# Design Review: A Nanobody Against the Single-Stranded DNA-Binding Protein of an Unclassified Leifsonia

Target, a single-stranded DNA-binding protein: MNDTITVTGVVATDPRHIVTTEGLSVTSFRLISTNTVYDVDADAWQNTRCNWFTVSAYRQLASNVAGCVSRGDPVLVTGRLTVREWSDGDDTSSRGITAEIEADAIGHDLAWGSATFARTVQGVRAVDVPSATAV

Starting nanobody, numbered sequentially like the target: QVQLVESGGGLVQAGGSLRLSCAASGSIFMIPLMGWYRQAPGKQREVVATSTYRGGTAYADSVKGRFTISRDNDKNTVDLQMNNLKPEDTADYYCRAYVATEDGRDGDYWGQGTQVTVSS

In silico complex, binder last:
């Protein structure tokens, strides 16, 4: 039984891409999700809290994210949620909670703009493929 | 440290106009919500106008049609254009922002305020 979540938010760090010793591509980044709601009684917008996530992507998704997702990008992420507690060594007052998403899919949130899609092409080196320019 | 600094207050005759500006600085990633609040002497602070990162706006009934809020997400500024000012608009005007910070200090921040006086 998996806790699947879908979150819209803004990419808060430059995605970091690594390849493990076993050859697995992994890309990770921080994501902020805002919760701004209209308060009819106050005639005002309110913000209840921001939620921060660590998003991890694997395999081909990791390579694609690393190539086209940047800090500041609005994205939609769907995947499995894990909530982890952390502490800073010997000082228990340096503790926190991290919400982590193992992404199944990541896309640019088109409510903010447009994007150009390029299908993944096997066997083509990145240096041999010209960058697309949006109009 | 996140700071909000207001400007543009002053003395103006009834029917006149002022433009307030608020600039946010510090360890800011983004600002989901910005707004203007005001407090007249002896009264509670009230919301005047709010603006969301995605462009949503809302206004108190007393200022609808006269005031316009606008924000610049790249500069982290919010402005309040105040037209057809009335003596009852006299107050200290405060900028408020809910800020997502790069250092984990997300929350509400307030400016020091700017005085608007509308004379008859």
């Amino acid at each position: 039984m998996n806790d699947t979540i879908t979150v819209t938010g803004v990419v808060a760090t430059d995605p970091r891409h690594i390849v493990t010793t076993e050859g697995l591509s992994v890309t990770s980044f921080r994501l902020i999700s805002t919760n701004t709601v209209y308060d009819v009684d106050a005639d005002a917008w309110q913000n209840t809290r921001c939620n921060w996530f660590t998003v991890s992507a694997y395999r081909q998704l990791a390579s694609n994210v690393a190539g086209c997702v940047s800090r500041g990008d609005p994205v939609l992420v769907t995947g499995r949620l894990t909530v982890r507690e952390w502490s800073d060594g010997d000082d228990t007052s340096s503790r926190g909670i991290t919400a982590e998403i193992e992404a199944d899919a990541i896309g640019h949130d088109l409510a903010w703009g447009s994007a150009t899609f390029a299908r993944t092409v096997q066997g083509v080196r990145a240096v041999d493929v010209p960058s697309a320019t949006a109009v | 440290q996140v700071q909000l600094v207001e400007s543009g207050g002053g003395l103006v005759q009834a029917g006149g106009s002022l433009r307030l500006s608020c600039a946010a600085s510090g360890s800011i990633f983004m600002i989901p919500l910005m707004g203007w609040y005001r407090q007249a002497p002896g009264k509670q602070r009230e919301v005047v106008a709010t603006s969301t990162y995605r462009g949503g706006t809302a206004y108190a009934d007393s200022v609808k049609g006269r005031f316009t809020i606008s924000r610049d997400n790249d500069k982290n500024t919010v402005d309040l254009q105040m037209n057809n000012l009335k003596p009852e608009d006299t107050a200290d005007y405060y900028c408020r922002a809910y800020v997502a910070t790069e250092d984990g200090r997300d929350g509400d921040y307030w400016g020091q305020g700017t005085q608007v006086t509308v004379s008859s």

All structures and binding effects described below are computed by models and should not be read as experimental findings.

## Trial 1: A to P at position 58

The first change replaced A58, in CDR2 of the binder, with proline. In the starting design, which served as the first template, this small alanine packed against Y38 and A44 of the target. With proline there, the modelled interface deteriorated severely, and the template stayed as it was. The model could not settle on a reliable placement for the variant, so no new contacts can be described. Proline is bulkier and more rigid than alanine, which may be why it did not suit this spot.

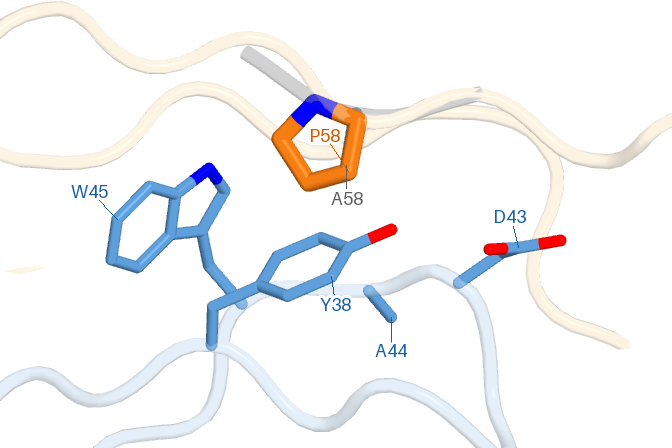
Close-up of the A to P change at position 58, laid onto the earlier design's pose, with the old side chain in gray, the new one in orange and target residues Y38, D43, A44 and W45 in blue. These views use one predicted model apiece and draw its polar contacts as dashes; only those that persist from model to model count as bonds in the text.

## Trial 2: L to Y at position 33 and T to Q at position 52

Two binder residues changed together. L33 in CDR1 packed on T36, W45 and Q46 of the target, and T52 in CDR2 packed on T36 and W45. The tyrosine and glutamine pair made the modelled interface deteriorate severely, so neither change was kept. Again the prediction gave no dependable pose. Both new side chains are larger than the old ones, and crowding around T36 and W45 is a possible cause, but this trial cannot say which change did the harm.

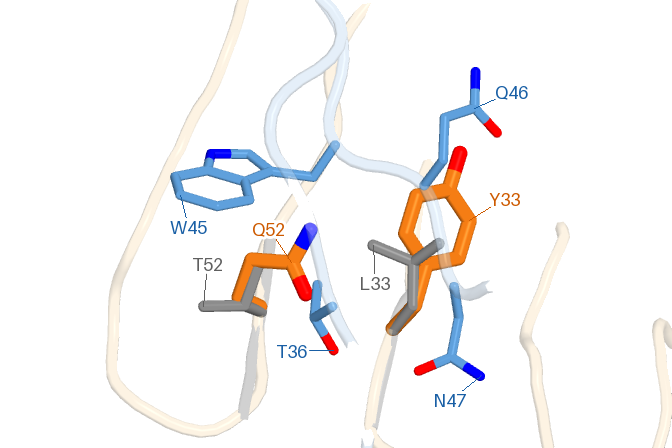
Close-up of the L to Y change at position 33 and the T to Q change at position 52, laid onto the earlier design's pose, with target residues T36, W45, Q46 and N47.

## Trial 3: L to Y at position 33 and Y to S at position 98

The same tyrosine at position 33 was paired with a different partner. L33 still packed on T36, W45 and Q46, while Y98, in CDR3, packed on C50 of the target. Changing Y98 to serine removed an aromatic ring. The modelled interface deteriorated severely once more, and the template was unchanged. No trustworthy arrangement emerged, so the fate of the individual contacts is unknown. Serine offers far less surface than tyrosine, which may have contributed, but the two changes cannot be separated here.

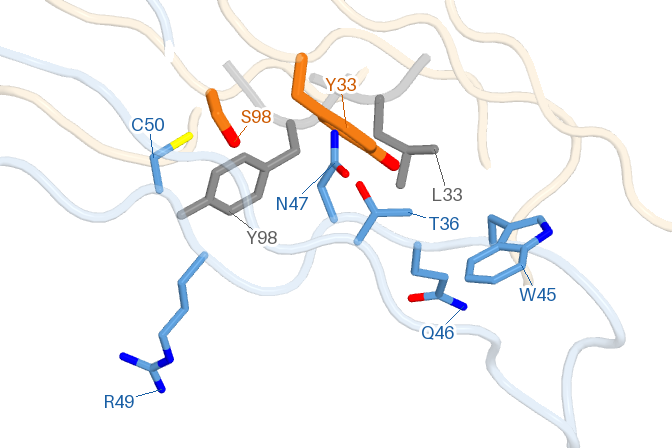
Close-up of the L to Y change at position 33 and the Y to S change at position 98, with target residues T36, W45, Q46, N47, R49 and C50.

## Trial 4: A to L at position 100

A100 lies in CDR3 and made only slight contact with the target's I32, C50 and W52. Leucine would bring more greasy surface to the same neighbourhood. The modelled interface deteriorated severely, and alanine stayed in the template. The variant had no pose firm enough to interpret. Since this was a single change, the loss can be tied to position 100, and the likeliest explanation is that the larger side chain did not fit where alanine did.

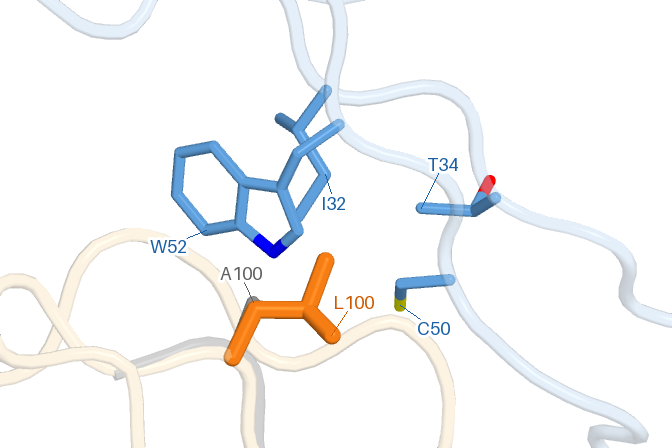
Close-up of the A to L change at position 100, laid onto the earlier design's pose, with target residues I32, T34, C50 and W52.

## Trial 5: Y to D at position 53 and T to I at position 57

Both changes fell in CDR2. Y53 packed on W112 of the target, and T57 used its own backbone to hydrogen-bond with W45. Aspartate replaced the tyrosine and isoleucine replaced the threonine. The modelled interface improved, and both changes entered the template. The contacts do not explain this: D53 had only a light touch on W112, and I57 was left with an equally light one on W45, without the backbone hydrogen bond. Nor does the trial show which change helped.

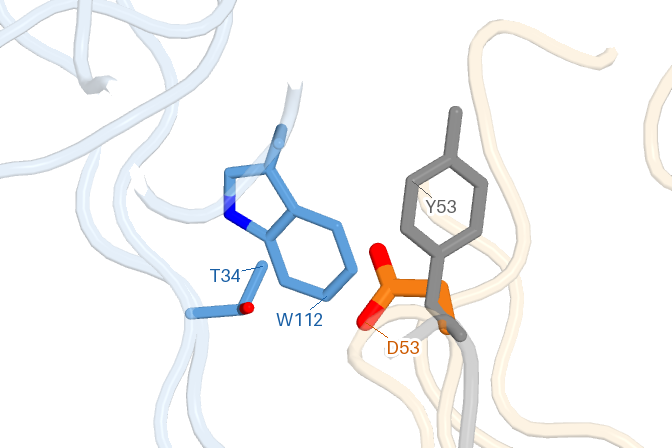
Close-up of the Y to D change at position 53, with target residues T34 and W112.

## Trial 6: R to T at position 105

R105, in CDR3, had no steady contact with the target. Threonine is shorter and carries no charge. With this single change the modelled interface improved, and T105 joined the template. The new residue itself only grazed W52. The differences appeared elsewhere: L33 gained packing on Q46 and N47 and gave up T36, Y98 gained packing on N47, and P32 let go of T48. Losing a long, charged side chain that had no partner may have been favorable, though the contacts do not prove it.

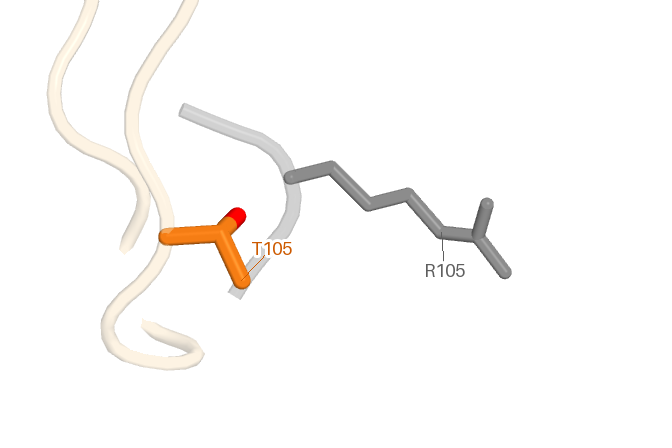
Close-up of the R to T change at position 105, where no target residue is close enough to be drawn.

## Trial 7: I to W at position 57 and Y to R at position 59

This trial returned to CDR2. I57 made slight contact with the target's W45, and Y59 made slight contact with D43. Tryptophan and arginine took their places. The modelled interface deteriorated, and the template kept I57 and Y59. Neither newcomer achieved more than the residue it replaced: W57 still only brushed W45, and R59 formed no salt bridge with D43 despite its opposite charge. Meanwhile L33 and Y98 lost their packing on N47, and A100 lost its packing on W52. Added bulk may have disturbed those contacts, but the two changes remain entangled.

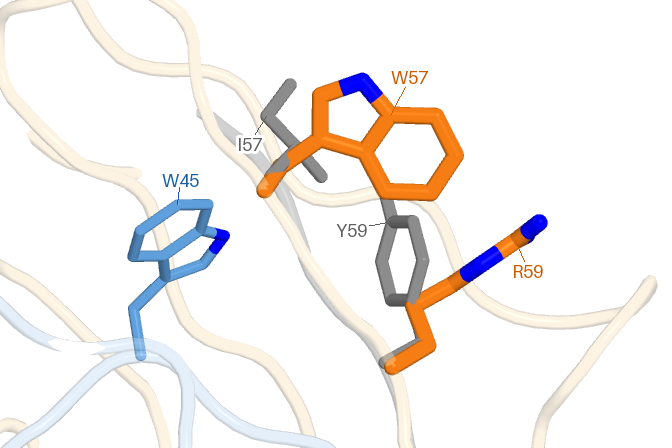
Close-up of the I to W change at position 57 and the Y to R change at position 59, with target residue W45.

## Trial 8: E to D at position 102

E102, in CDR3, formed a salt bridge with R71 of the target. Aspartate keeps the negative charge on a side chain one carbon shorter. The modelled interface held steady, and the template retained glutamate. D102 made the same salt bridge with R71, which probably accounts for the flat result: either acid appeared able to serve here.

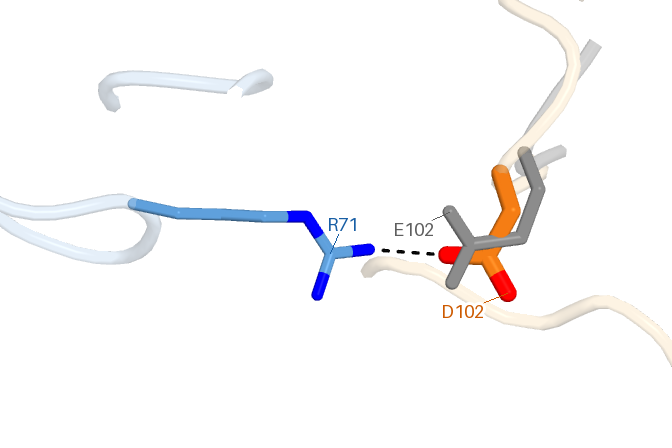
Close-up of the E to D change at position 102, with target residue R71.

## Trial 9: D to V at position 53

In this template D53 packed on the target's W112. Valine swapped a charged side chain for a greasy one of similar size. The modelled interface was essentially unchanged, and aspartate stayed. V53 had looser contact with W112 than D53 did. The likely reading is that neither the charge nor the contact with W112 mattered much at this position in this template.

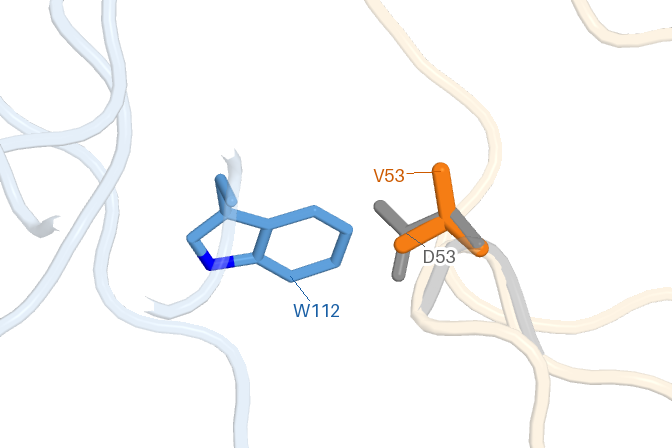
Close-up of the D to V change at position 53, with target residue W112.

## Trial 10: P to V at position 32, T to N at position 50 and E to D at position 102

Three changes were made at once. P32, in CDR1, packed on T34 of the target. T50, in CDR2, packed on W45, and its side chain hydrogen-bonded to the W45 backbone. E102 held its salt bridge with R71. The modelled interface improved, and all three changes joined the template. Each new residue kept the contacts of the old one. Beyond them, D53 gained a hydrogen bond to T34 and R96 gained one to N47, while Y98 lost its packing on C50. Those added polar contacts may underlie the gain. Aspartate at 102 had made no difference alone, but the trial does not divide credit among the three.

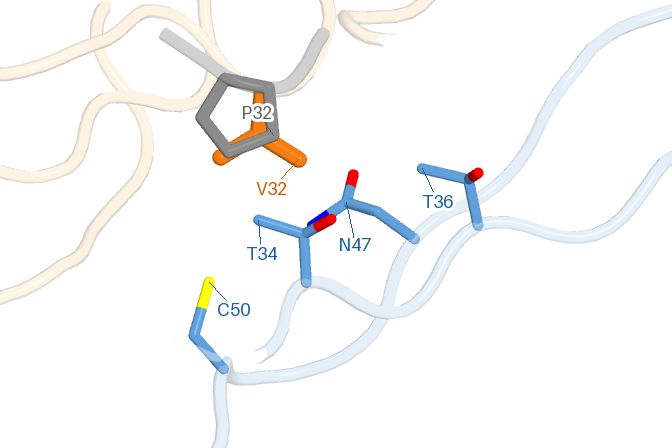
Close-up of the P to V change at position 32, with target residues T34, T36, N47 and C50.

## Trial 11: D to A at position 53 and G to L at position 56

Both residues sit in CDR2. D53 now hydrogen-bonded to the target's T34, and G56 lightly touched W45. Alanine removed the acid, and leucine put a sizable greasy side chain where there had been none. The modelled interface deteriorated, and the template was left alone. A53 had no steady contact, whereas L56 packed on W45. M30 moved its packing from T34 to I32. Loss of the hydrogen bond is one candidate cause and the bulk of leucine another; the pair does not distinguish them.

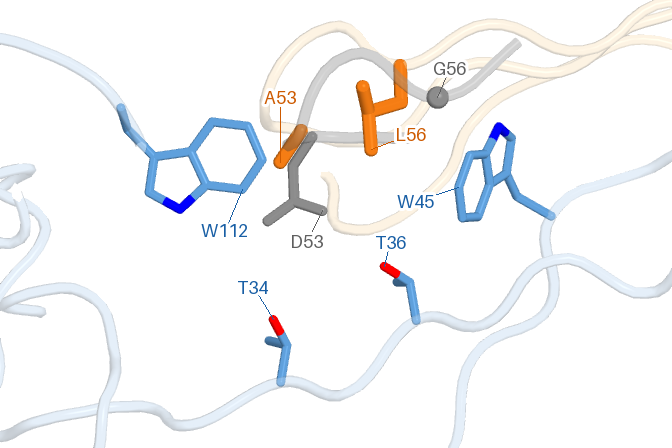
Close-up of the D to A change at position 53 and the G to L change at position 56, with target residues T34, T36, W45 and W112.

## Trial 12: L to Y at position 33

Here tyrosine at position 33 was tested by itself. In the current template L33 packed on W45, Q46 and N47 of the target. The modelled interface deteriorated severely, and leucine was kept. Y33 had only faint contact with W45 and N47 and none with Q46. M30 also lost its packing on T34, and R96 lost its hydrogen bond to N47. The larger, more polar tyrosine probably could not settle where leucine had packed, and this time no companion change clouds the result.

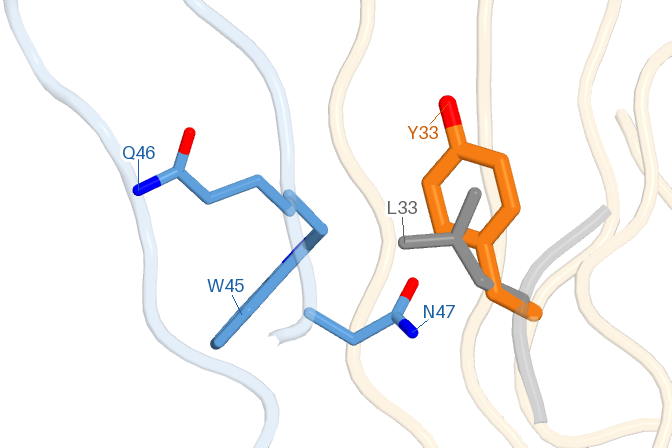
Close-up of the L to Y change at position 33, with target residues W45, Q46 and N47.

## Trial 13: F to L at position 29, N to I at position 50 and G to W at position 104

This trial touched all three CDRs. F29 in CDR1 packed on V10, A12, R71 and G72 of the target. N50 in CDR2 packed on W45 and hydrogen-bonded to its backbone. G104 in CDR3 grazed W52. The modelled interface deteriorated severely, and none of the changes was kept. The binder shifted in its pose. L29 packed on A12 and W52, I50 packed on A42, A44 and W45 without the hydrogen bond, and W104 packed on A12, T13 and W52. Isoleucine's inability to replace the polar contact of N50 is a plausible factor, but the blame cannot be assigned.

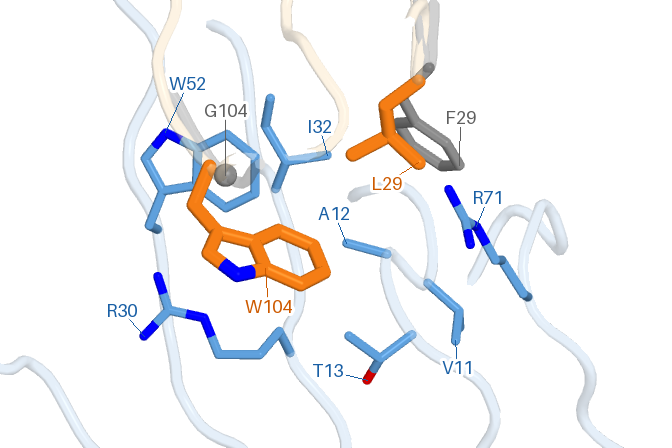
Close-up of the F to L change at position 29 and the G to W change at position 104, with target residues V11, A12, T13, R30, I32, W52 and R71.

## Trial 14: V to S at position 32, G to L at position 104 and T to I at position 105

V32 packed on the target's T34, while G104 and T105 each made slight contact with W52. The replacements were serine, leucine and isoleucine. The modelled interface deteriorated, and the template stood. S32 kept its packing on T34 and added a hydrogen bond to N47; L104 packed on T13, R30 and W52; I105 still only skimmed W52. Against these gains, D53 lost its hydrogen bond to T34 and R96 lost its bond to N47. Those losses may have outweighed the new contacts, though no single change can be held responsible.

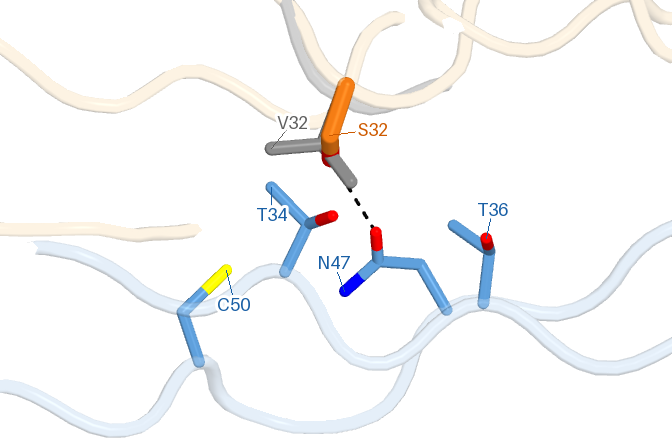
Close-up of the V to S change at position 32, with target residues T34, T36, N47 and C50.

## Trial 15: T to I at position 52 and D to S at position 106

T52, in CDR2, packed on T36 and W45 of the target. D106, in CDR3, packed on C50 and hydrogen-bonded both to the C50 backbone and to W52. The change to isoleucine and serine made the modelled interface deteriorate severely, so the template kept T52 and D106. I52 preserved its predecessor's packing, but S106 kept only the packing on C50. The hydrogen bonds from D53 to T34 and from R96 to N47 also vanished, despite a new salt bridge between R54 and the target's D109. Loss of the polar contacts of D106 is the likelier cause, without excluding a part for I52.

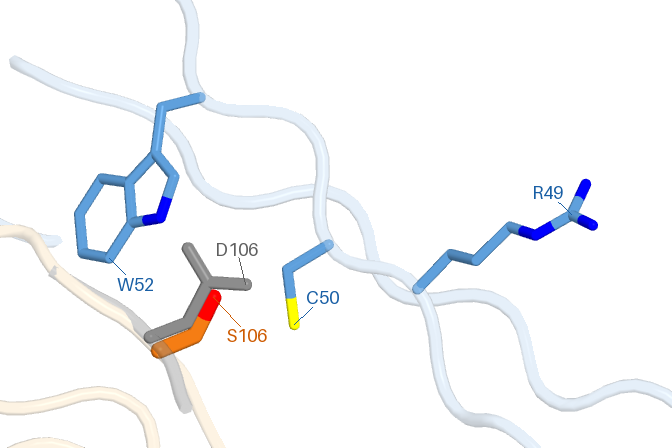
Close-up of the D to S change at position 106, with target residues R49, C50 and W52.

## Trial 16: R to I at position 96

R96, in CDR3, hydrogen-bonded to N47 of the target. Isoleucine is greasy and cannot form that bond through its side chain. The modelled interface deteriorated severely, and arginine remained. I96 had no steady contact, and the pose shifted. D53 lost its hydrogen bond to T34, M30 its packing on T34, and Y98 its packing on N47. As the only change, it points to a need for a polar side chain at position 96.

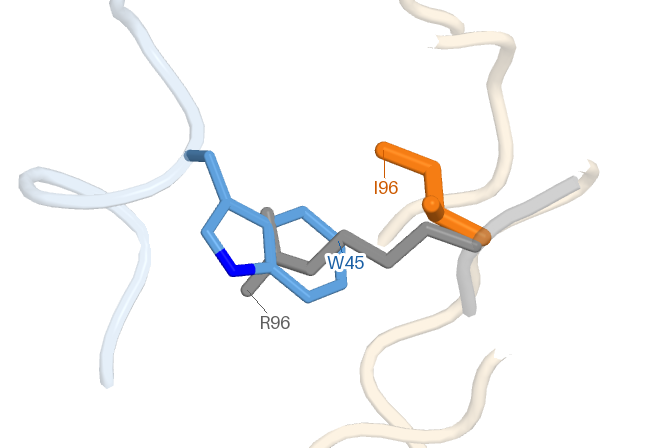
Close-up of the R to I change at position 96, with the old binder laid onto the new pose and target residue W45 drawn.

## Trial 17: N to V at position 50, R to K at position 96 and G to S at position 104

N50 packed on W45 and bonded to its backbone, R96 hydrogen-bonded to N47, and G104 lightly touched W52. Valine, lysine and serine replaced them. The modelled interface deteriorated severely, and the template was retained. V50 still packed on W45 but lacked the hydrogen bond. K96 kept the positive charge yet packed on W45 instead of bonding to N47. S104 packed on W52. The loss of two hydrogen bonds offers a reasonable explanation, although the share of each change is unknown.

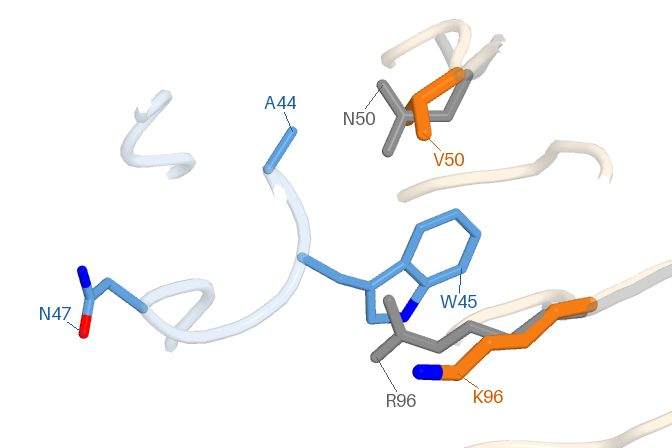
Close-up of the N to V change at position 50 and the R to K change at position 96, with target residues A44, W45 and N47.

## Trial 18: G to L at position 56

Leucine at position 56 was tried alone. G56, in CDR2, had only slight contact with the target's W45. The modelled interface deteriorated, and glycine stayed. L56 did pack on W45, and Y98 regained C50, but M30 lost its packing on T34 and R96 its hydrogen bond to N47. The added bulk probably cost more than its greasy contact returned. Leucine was therefore enough to cause harm without the alanine at position 53.

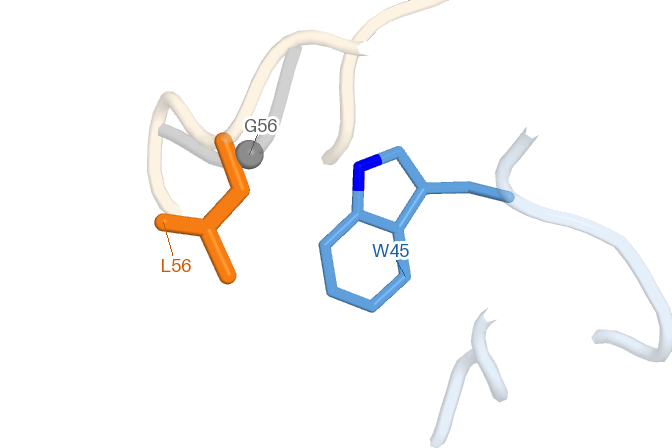
Close-up of the G to L change at position 56, with target residue W45.

## The final design

The overall best was the template set in trial 10. It carries V32, N50, D53, I57, D102 and T105, and its modelled interface improved greatly on that of the starting design.

Final nanobody: QVQLVESGGGLVQAGGSLRLSCAASGSIFMIVLMGWYRQAPGKQREVVANSTDRGGIAYADSVKGRFTISRDNDKNTVDLQMNNLKPEDTADYYCRAYVATDDGTDGDYWGQGTQVTVSS

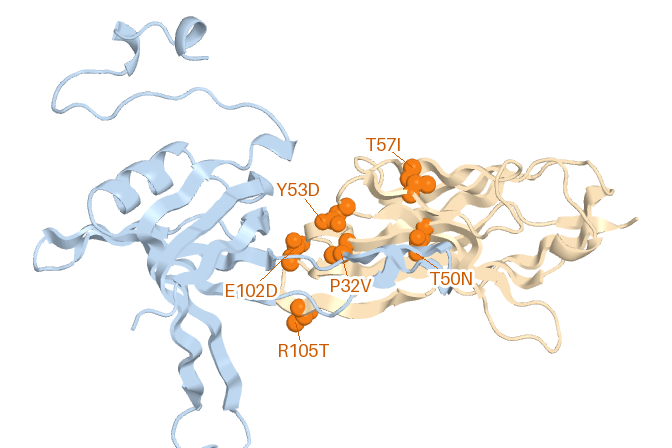
The whole final complex, with the target in pale blue, the binder in pale orange and the side chains that differ from the start as orange spheres.

## What this target wants from a binder

The predictions favor a binder that sets compact greasy side chains against the target's W45 region and surrounds them with a few well-placed polar contacts. Position 33 is the clearest case: leucine packs on W45, Q46 and N47, and tyrosine failed there alone and in both pairings. Small residues are favored at 58 and 100, where proline and leucine respectively were severely harmful, and glycine is favored at 56, where leucine lost ground even while packing on W45.

Among the polar positions, 96 favors arginine, which bonds to N47; isoleucine alone was severely damaging, and lysine did poorly in company. Position 50 appears to want a side chain that can hydrogen-bond to the W45 backbone, as threonine and asparagine do, since valine and isoleucine both appeared in failed combinations. Position 102 wants an acid to pair with R71, and either length serves. Aspartate at 106 looks valuable for its bonds to C50 and W52, though its only test was shared with a change at 52.

Other lessons are looser. Threonine at 105 is preferred to arginine. Position 53 tolerated valine before its aspartate gained a bond to T34, so the need for an acid there is unsettled. Changes at 29, 32, 52, 57, 59, 98 and 104 were never isolated. The predictions advise against adding bulk merely to gain contact, and against trading away the hydrogen bonds to N47 and the W45 backbone.